Biochemist: How does a binder grip a site where hydrophobic side chains lie scattered among acidic and basic ones, across helices, strands and loops? That is the problem this SnoaL-like domain-containing protein poses for a nanobody.

The target sequence is: MQNNSITEIQQQLEKYFDGLYFCDVDKLQDVFHSDATYINATDEPMLKLDMDTYFSIVEKRISPASQNQLRQDKVIAINLIHDQLAIVHVECVIEPKYFYDALTLVQKQGEWKIISKVIHYQLLAD

The starting nanobody is: DVQLQASGGGSVQAGGSLRLSCVASQNVNSFELVGWYRQVPGSQRERVALIAGSKIDYAGSVEGRFTISRDNAKNSIYLQMNNLKPEDSAVYYCRAIGLRDYWGQGTQVTVSS

Here is the predicted structure of the unmutated complex.
Amino acid sequence: MQNNSITEIQQQLEKYFDGLYFCDVDKLQDVFHSDATYINATDEPMLKLDMDTYFSIVEKRISPASQNQLRQDKVIAINLIHDQLAIVHVECVIEPKYFYDALTLVQKQGEWKIISKVIHYQLLAD
Amino acid sequence: DVQLQASGGGSVQAGGSLRLSCVASQNVNSFELVGWYRQVPGSQRERVALIAGSKIDYAGSVEGRFTISRDNAKNSIYLQMNNLKPEDSAVYYCRAIGLRDYWGQGTQVTVSS
């Protein structure tokens, strides 16, 4: 059971990374819960977005894929708290930013979904 | 680097109108998010209006009275403020998010009763 949940979360994280790399909102919609929130914890005041707003930004973005950016996705930790709750630390690069993502995932009706995305970023060129 | 220059503030009586302008040193269409925030002394900056991708978002307290827009030809972001109230008095800041988080210097709006 626990190995099954880890594997399922890893599959969702691959879809998450693909969604970001290709700016594929359909993939992101499959991974995010509709009530999820996005928080940018680097900029002040903190930018807090609902999913419609966050996906609208991603949809208009020039994708990392179209710019042949080097793909640097990392799963740092998956912490299963219970059968229906996980805390996940991932990192990725969307040039010129290096992202540290704190993700909370919940399982609903057999599917793992991101309910909270909190990010911090650093600029790579510095 | 990106420069944002805010203008158009001033003093008006309640019920009046003002139009704020923010001129950017680069094409405003290149930013992922542009908008207006406001701050009264002793408080944090609060969201007023944002353009993010194809979505426009307003704080509930200004919806129906304020209109955000942008003009790519003039590299400008506007906030039309109608039916102004004393609680709208604040320093208004434009914001643009692209490579970094950019802010204008602010413009004072004062609404007297």

Structural biologist: It has to cover the nonpolar patches while accommodating the charges beside them. Initially, the binder's E32 in CDR1 pairs with target R61, CDR2 lies along the target helix bearing T53, S56 and I57, and L99 in CDR3 rests on target P96. Numbering is sequential along each chain and follows no antibody scheme. All structures and effects on binding here are computed, not measured.

Biochemist: Is R100E, the first round's change, bad news for binding?

Structural biologist: Yes, very bad news in the prediction. The CDR3 arginine lies against target L123, whereas with glutamate the nanobody cannot be placed reliably. A shorter, negative side chain apparently suits this spot poorly. The starting design remains the current lead.

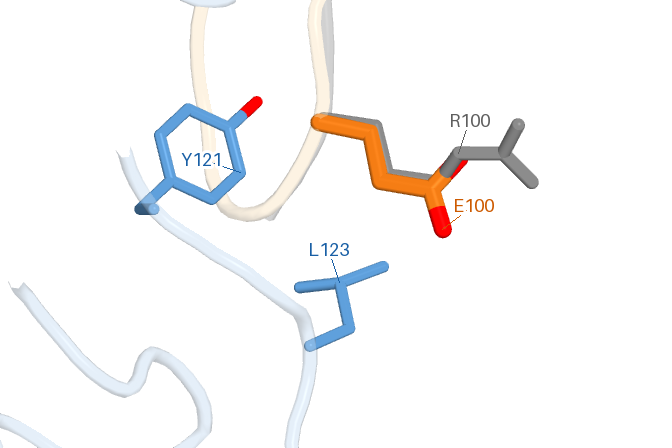
R100E laid onto the earlier pose near target Y121 and L123, with the old side chain gray, the new one orange and target residues blue. Only one of the repeated predictions is pictured each time, with dashes for its possible hydrogen bonds; some don't hold up in repeat predictions, and the text doesn't count them.

Biochemist: Is binding enhanced by G53Y/R95A?

Structural biologist: No, predicted binding is greatly diminished. Binder G53 grazes the target helix, and binder R95 hydrogen-bonds to the backbone of target P45. The variant has no dependable pose. Tyrosine may crowd the helix, but either change could be responsible.

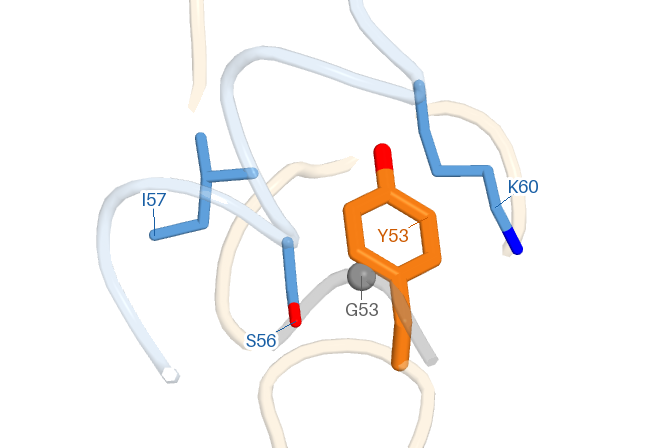
G53Y beside target S56, I57 and K60.

Biochemist: Does N29D/E32D make this a weaker binder?

Structural biologist: No, a stronger one in the model. In CDR1, N29 has no steady partner, but D29 forms a salt bridge with target K60. D32 keeps the glutamate's packing against target I57 and its bridge to R61, while binder R95 loses its hydrogen bond. Matching neighbouring bases with acids plausibly explains the gain, though neither change is tested alone. This becomes the current lead.

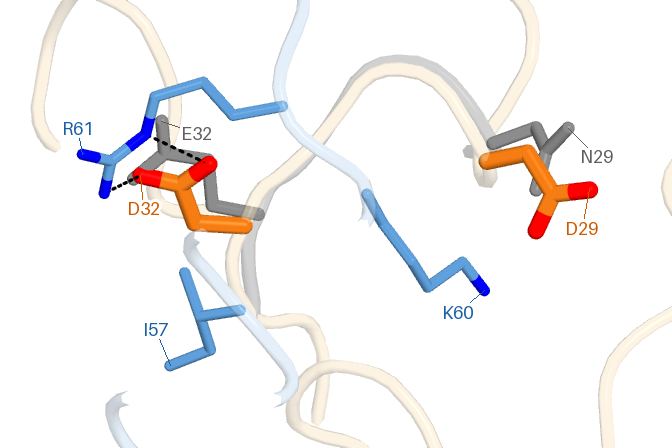
N29D/E32D with target I57, K60 and R61.

Biochemist: Weaker or stronger: the current lead with K55Y?

Structural biologist: Much weaker, by prediction. The CDR2 lysine rests against target D52 and T53, and tyrosine leaves the docking uncertain. A flexible, positive chain may fit beside that aspartate better than a rigid ring.

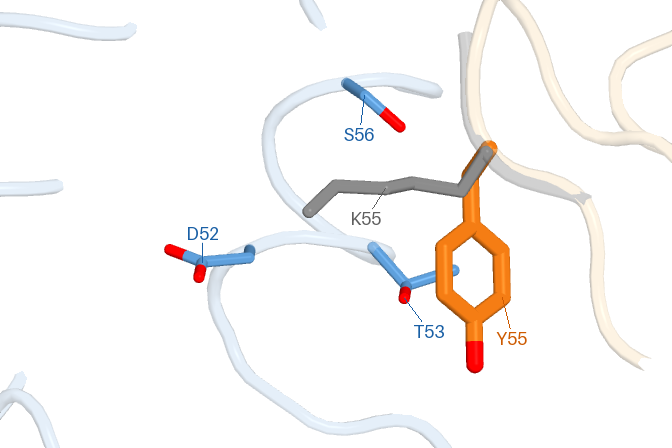
K55Y laid onto the earlier pose near target D52, T53 and S56.

Biochemist: Is G98N deleterious to binding?

Structural biologist: Yes, severely so in the model. Glycine and asparagine both merely brush target K97, so the contacts don't explain it. Perhaps CDR3 needs glycine's backbone freedom.

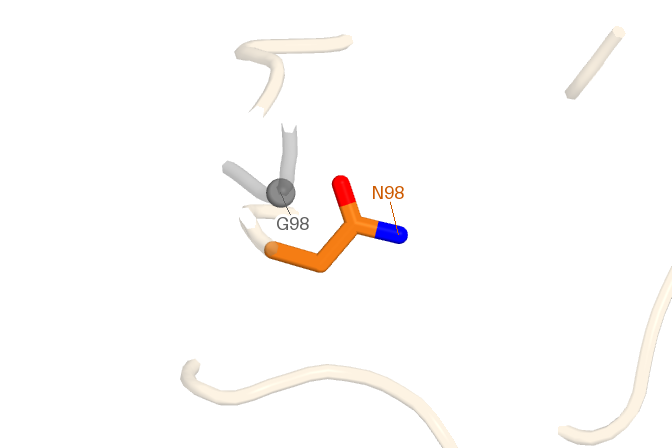
G98N, with no target residue close enough to be drawn.

Biochemist: Is R100M bad news for the interaction?

Structural biologist: Neither good nor bad: predicted binding is about the same. Methionine lies against target L123 just as arginine does, suggesting that a long, flexible chain matters more here than positive charge. The current lead keeps R100.

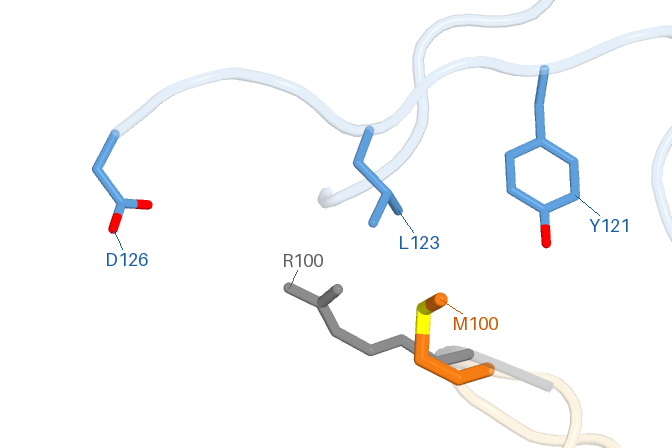
R100M with target Y121, L123 and D126.

Biochemist: Does L33N/A52G enhance binding?

Structural biologist: No, computed binding falls sharply. Binder L33 and A52 cover target L47 and I57 respectively, and no convincing arrangement emerges once they are replaced. Both changes remove nonpolar surface, a likely cost that I cannot divide between them.

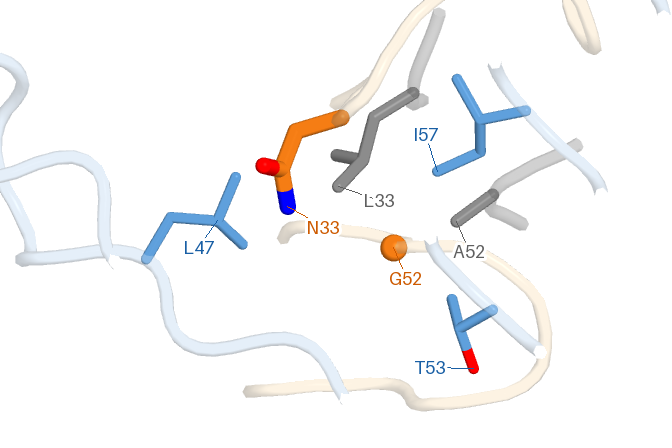
L33N/A52G near target L47, T53 and I57.

Biochemist: Does D32G/R100Y weaken the binder?

Structural biologist: Yes, it is predicted to be far weaker. G32 gives up the bridge to target R61 and only skims I57 and K60, while Y100 meets target P96 instead of L123. The nanobody shifts and picks up packing elsewhere, which apparently fails to compensate for the paired changes.

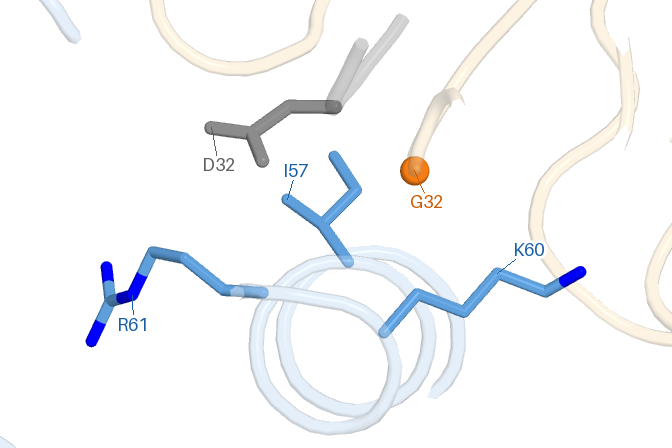
D32G with target I57, K60 and R61.

Biochemist: With K55N/G98Q, weaker or stronger?

Structural biologist: Far weaker, as modelled. N55 loses the lysine's contact with target D52 but stays against T53 and hydrogen-bonds to it. Q98 makes a backbone hydrogen bond to target K97, and binder R95 regains its bond to target P45. Those contacts hardly account for the drop, and they show that extra hydrogen bonds guarantee nothing.

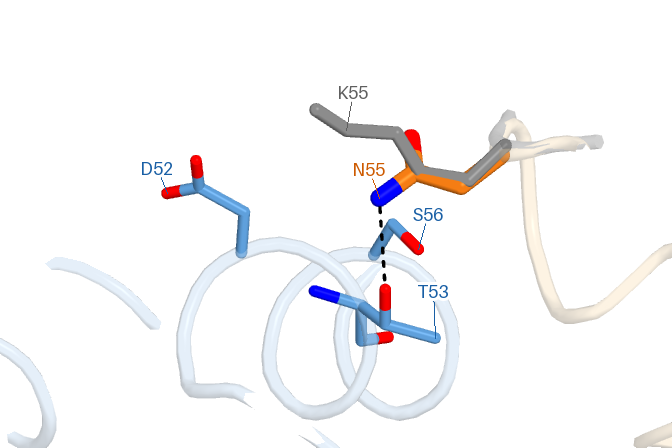
K55N beside target D52, T53 and S56.

Biochemist: Is L99F deleterious?

Structural biologist: No, it is highly advantageous in the prediction. Leucine sits on target P96, whereas phenylalanine reaches target I62 and Q67, probably filling the space there more fully. CDR2 also gains hydrogen bonds, from S54 to target T53 and from K55 to the backbone of target K48. The current lead now carries N29D/E32D/L99F.

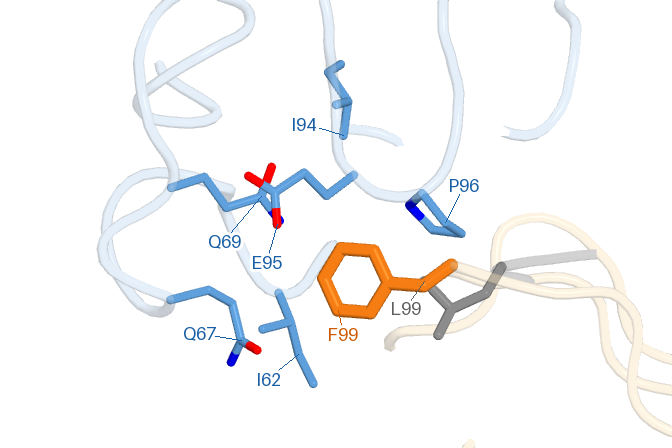
L99F among target I62, Q67, I94 and P96.

Biochemist: Is D32G/S54D bad news?

Structural biologist: Yes, the predicted loss is large, and the pose becomes unreliable. The binder gives up its acid facing target R61, along with the serine that hydrogen-bonds to target T53. Either loss could matter.

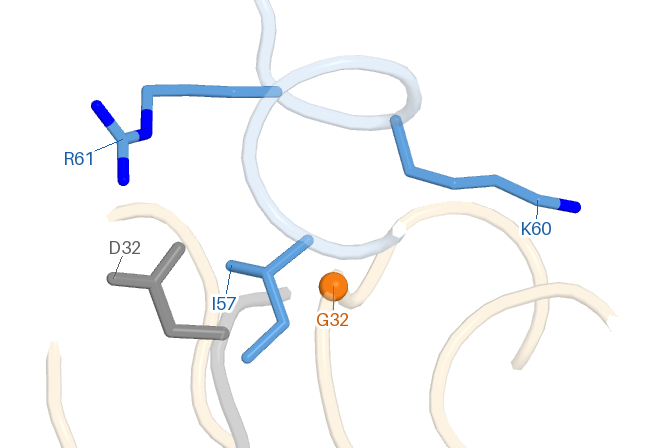
D32G near target I57, K60 and R61.

Biochemist: Is binding enhanced with G53R/S54Y?

Structural biologist: No, it is expected to be much diminished. Binder G53 and S54 lie close along target T53 and S56, with the serine hydrogen-bonding to both. The variant finds no clear placement, possibly because there is too little room for such bulk against the helix.

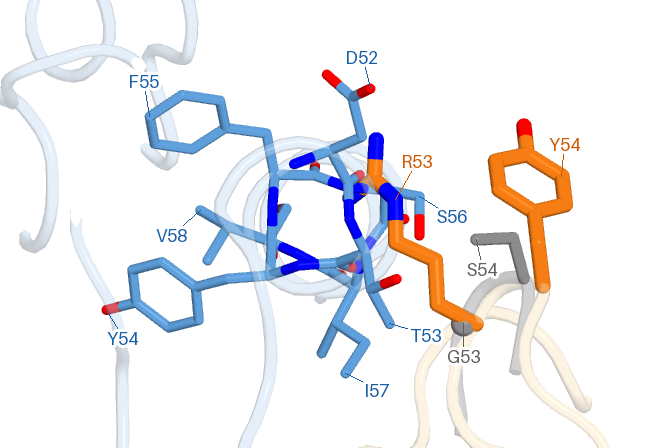
G53R/S54Y laid onto the earlier pose along target D52 through V58.

Biochemist: Does F99V make it a weaker binder?

Structural biologist: Yes, far weaker in the model. Valine settles on target P96 rather than I62 and Q67. The nanobody moves, separating its D29 from target K60 and its L50 from target P45. Leucine and valine both fall short of phenylalanine, which suggests that the ring's reach counts.

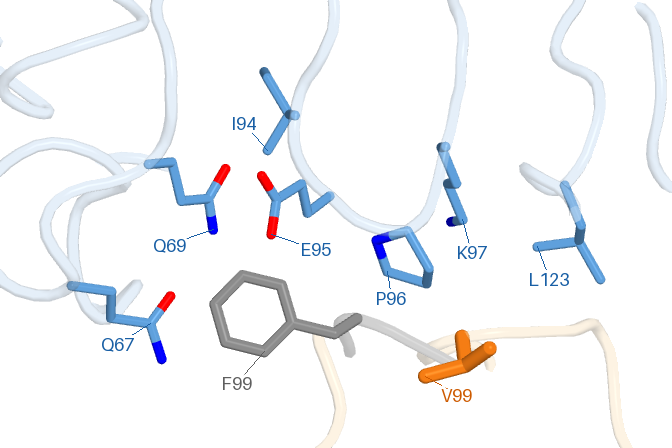
F99V with target Q67, I94 and P96.

Biochemist: Weaker or stronger after D29I/L33F?

Structural biologist: Predicted to be much weaker, with no trustworthy pose. Isoleucine removes the acid lying against target K60, and phenylalanine enlarges a residue that only grazes target L47. Lost charge pairing and crowding are both possible, and this round cannot separate them.

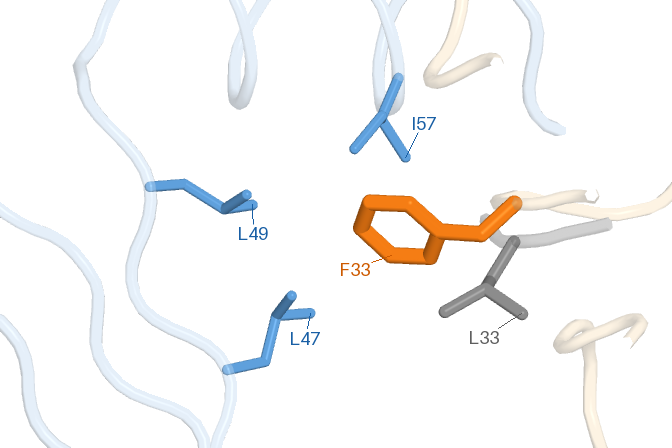
L33F near target L47, L49 and I57.

Biochemist: Is R100V deleterious to binding?

Structural biologist: Yes, strongly, according to the prediction. In the current lead, R100 rests on target P96. Valine contacts target L123 instead, in a shifted pose that breaks the bond from binder S54 to target T53. Since methionine is tolerated in an earlier round, valine may be too short or too branched.

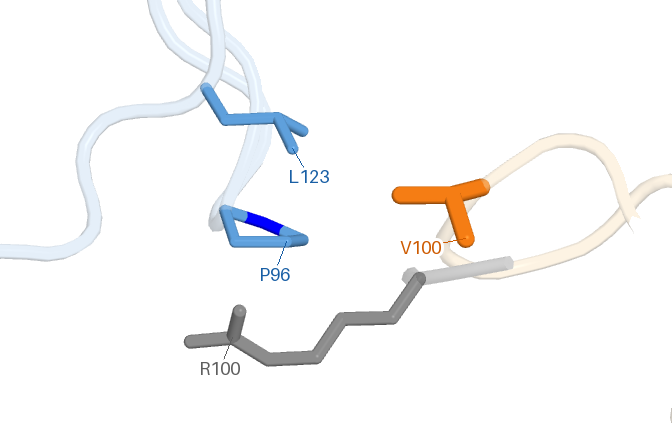
R100V with target P96 and L123.

Biochemist: Does G53R/R95Y spell bad news?

Structural biologist: Yes, modelled binding is far poorer, and the docking is unresolved. Binder R95 now hydrogen-bonds to the backbone of target E44, which tyrosine may not manage, while arginine replaces a glycine skirting the target helix. Position 53 never changes alone, so crowding there remains a guess.

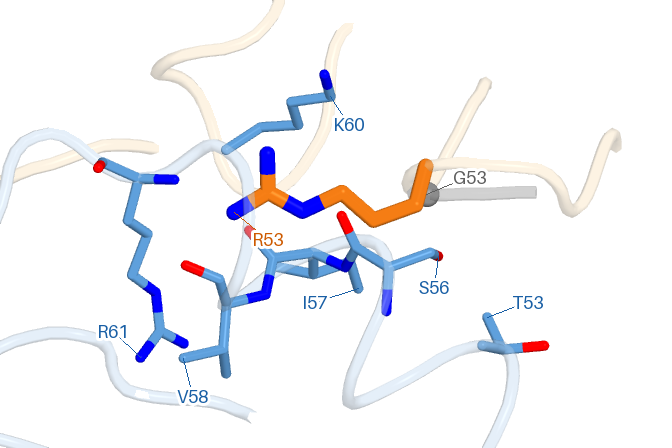
G53R laid onto the earlier pose near target T53, S56, I57 and K60.

Biochemist: Does D32N enhance binding?

Structural biologist: No, it greatly diminishes predicted binding. Aspartate touches target I57 and bridges to R61, whereas asparagine yields no reliable complex. The two are nearly the same size, so this is the clearest hint that the negative charge itself matters.

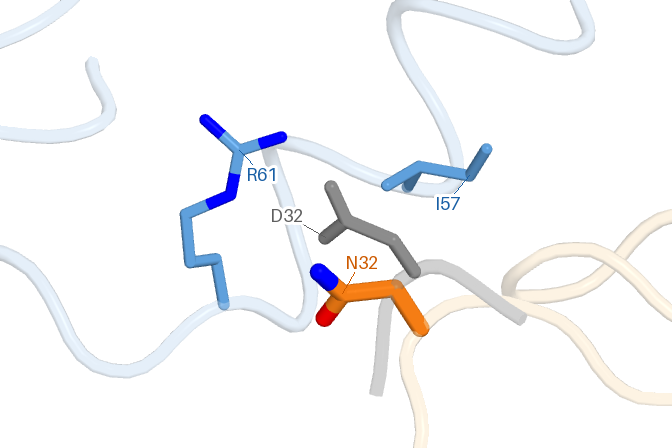
D32N beside target I57 and R61.

Biochemist: Is the binder weaker with S54F?

Structural biologist: Yes, much weaker by computation. The backbone hydrogen bond to target S56 survives, and the ring lies against target E59 and K60. But the hydroxyl's bond to target T53 is gone, and as the pose moves, binder K55 releases the backbone of target K48. Even a restored salt bridge from binder D29 to target K60 seems insufficient to offset that.

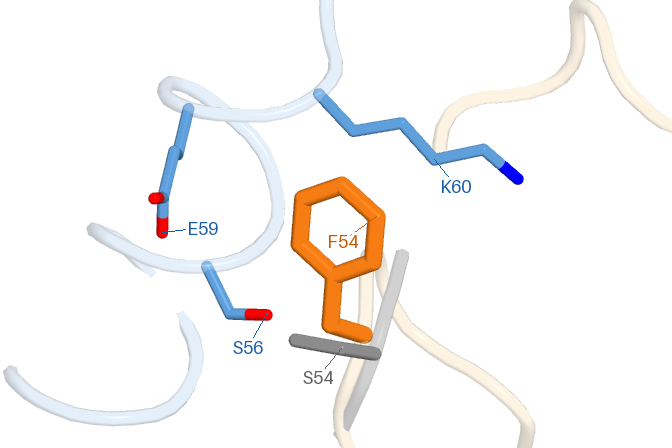
S54F near target S56, E59 and K60, with the old binder laid onto the new pose.

Biochemist: Weaker or stronger: the binder with S30A?

Structural biologist: Far weaker, the model predicts. This CDR1 serine lightly touches target K60, R61 and I62, while alanine has no lasting contact. The nanobody shifts, gaining packing on target L47 and I57 but losing contacts made by its own D29, L50 and S54. The hydroxyl may help position the loop, though its direct contacts explain little.

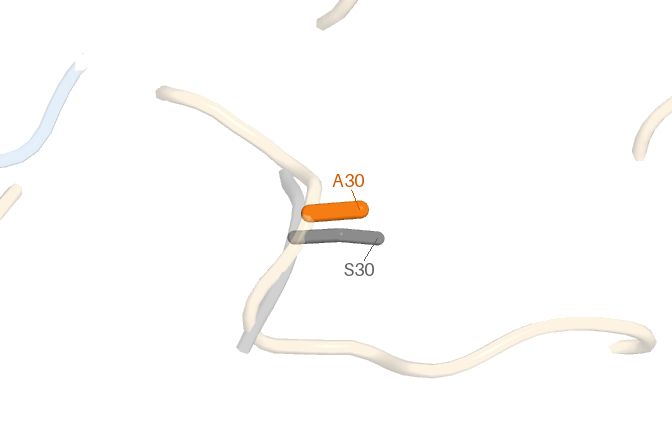
S30A, with the old binder laid onto the new pose and no target residue close enough to be drawn.

Biochemist: Which design is best overall?

Structural biologist: The one carrying N29D/E32D/L99F. It is predicted to bind far better than the start, and its interface is modelled with confidence.

Its sequence is: DVQLQASGGGSVQAGGSLRLSCVASQNVDSFDLVGWYRQVPGSQRERVALIAGSKIDYAGSVEGRFTISRDNAKNSIYLQMNNLKPEDSAVYYCRAIGFRDYWGQGTQVTVSS

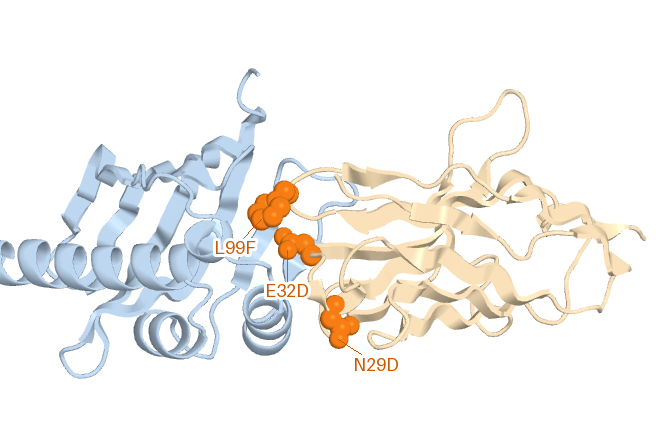
The whole final complex, with the target pale blue, the binder pale orange and the N29D/E32D/L99F side chains as orange spheres.

Biochemist: So what does this target want from a binder?

Structural biologist: The predictions favor an acidic CDR1 facing the target's K60 and R61, especially D32, with D29 and S30 alongside. In CDR3 they favor an aromatic F99 reaching target I62 and Q67, flanked by glycine at 98 and a long, flexible, non-acidic side chain at 100. In CDR2 they favor a small hydroxyl at 54 for target T53, and lysine at 55. Binder L50, R95 and I97 complete the modelled interface along the target's D43 to P45 loop, although none is tested alone.

They argue against neutralizing binder position 32, shrinking 99, putting an acid or a short branched residue at 100, or adding bulky groups where CDR2 meets the target helix.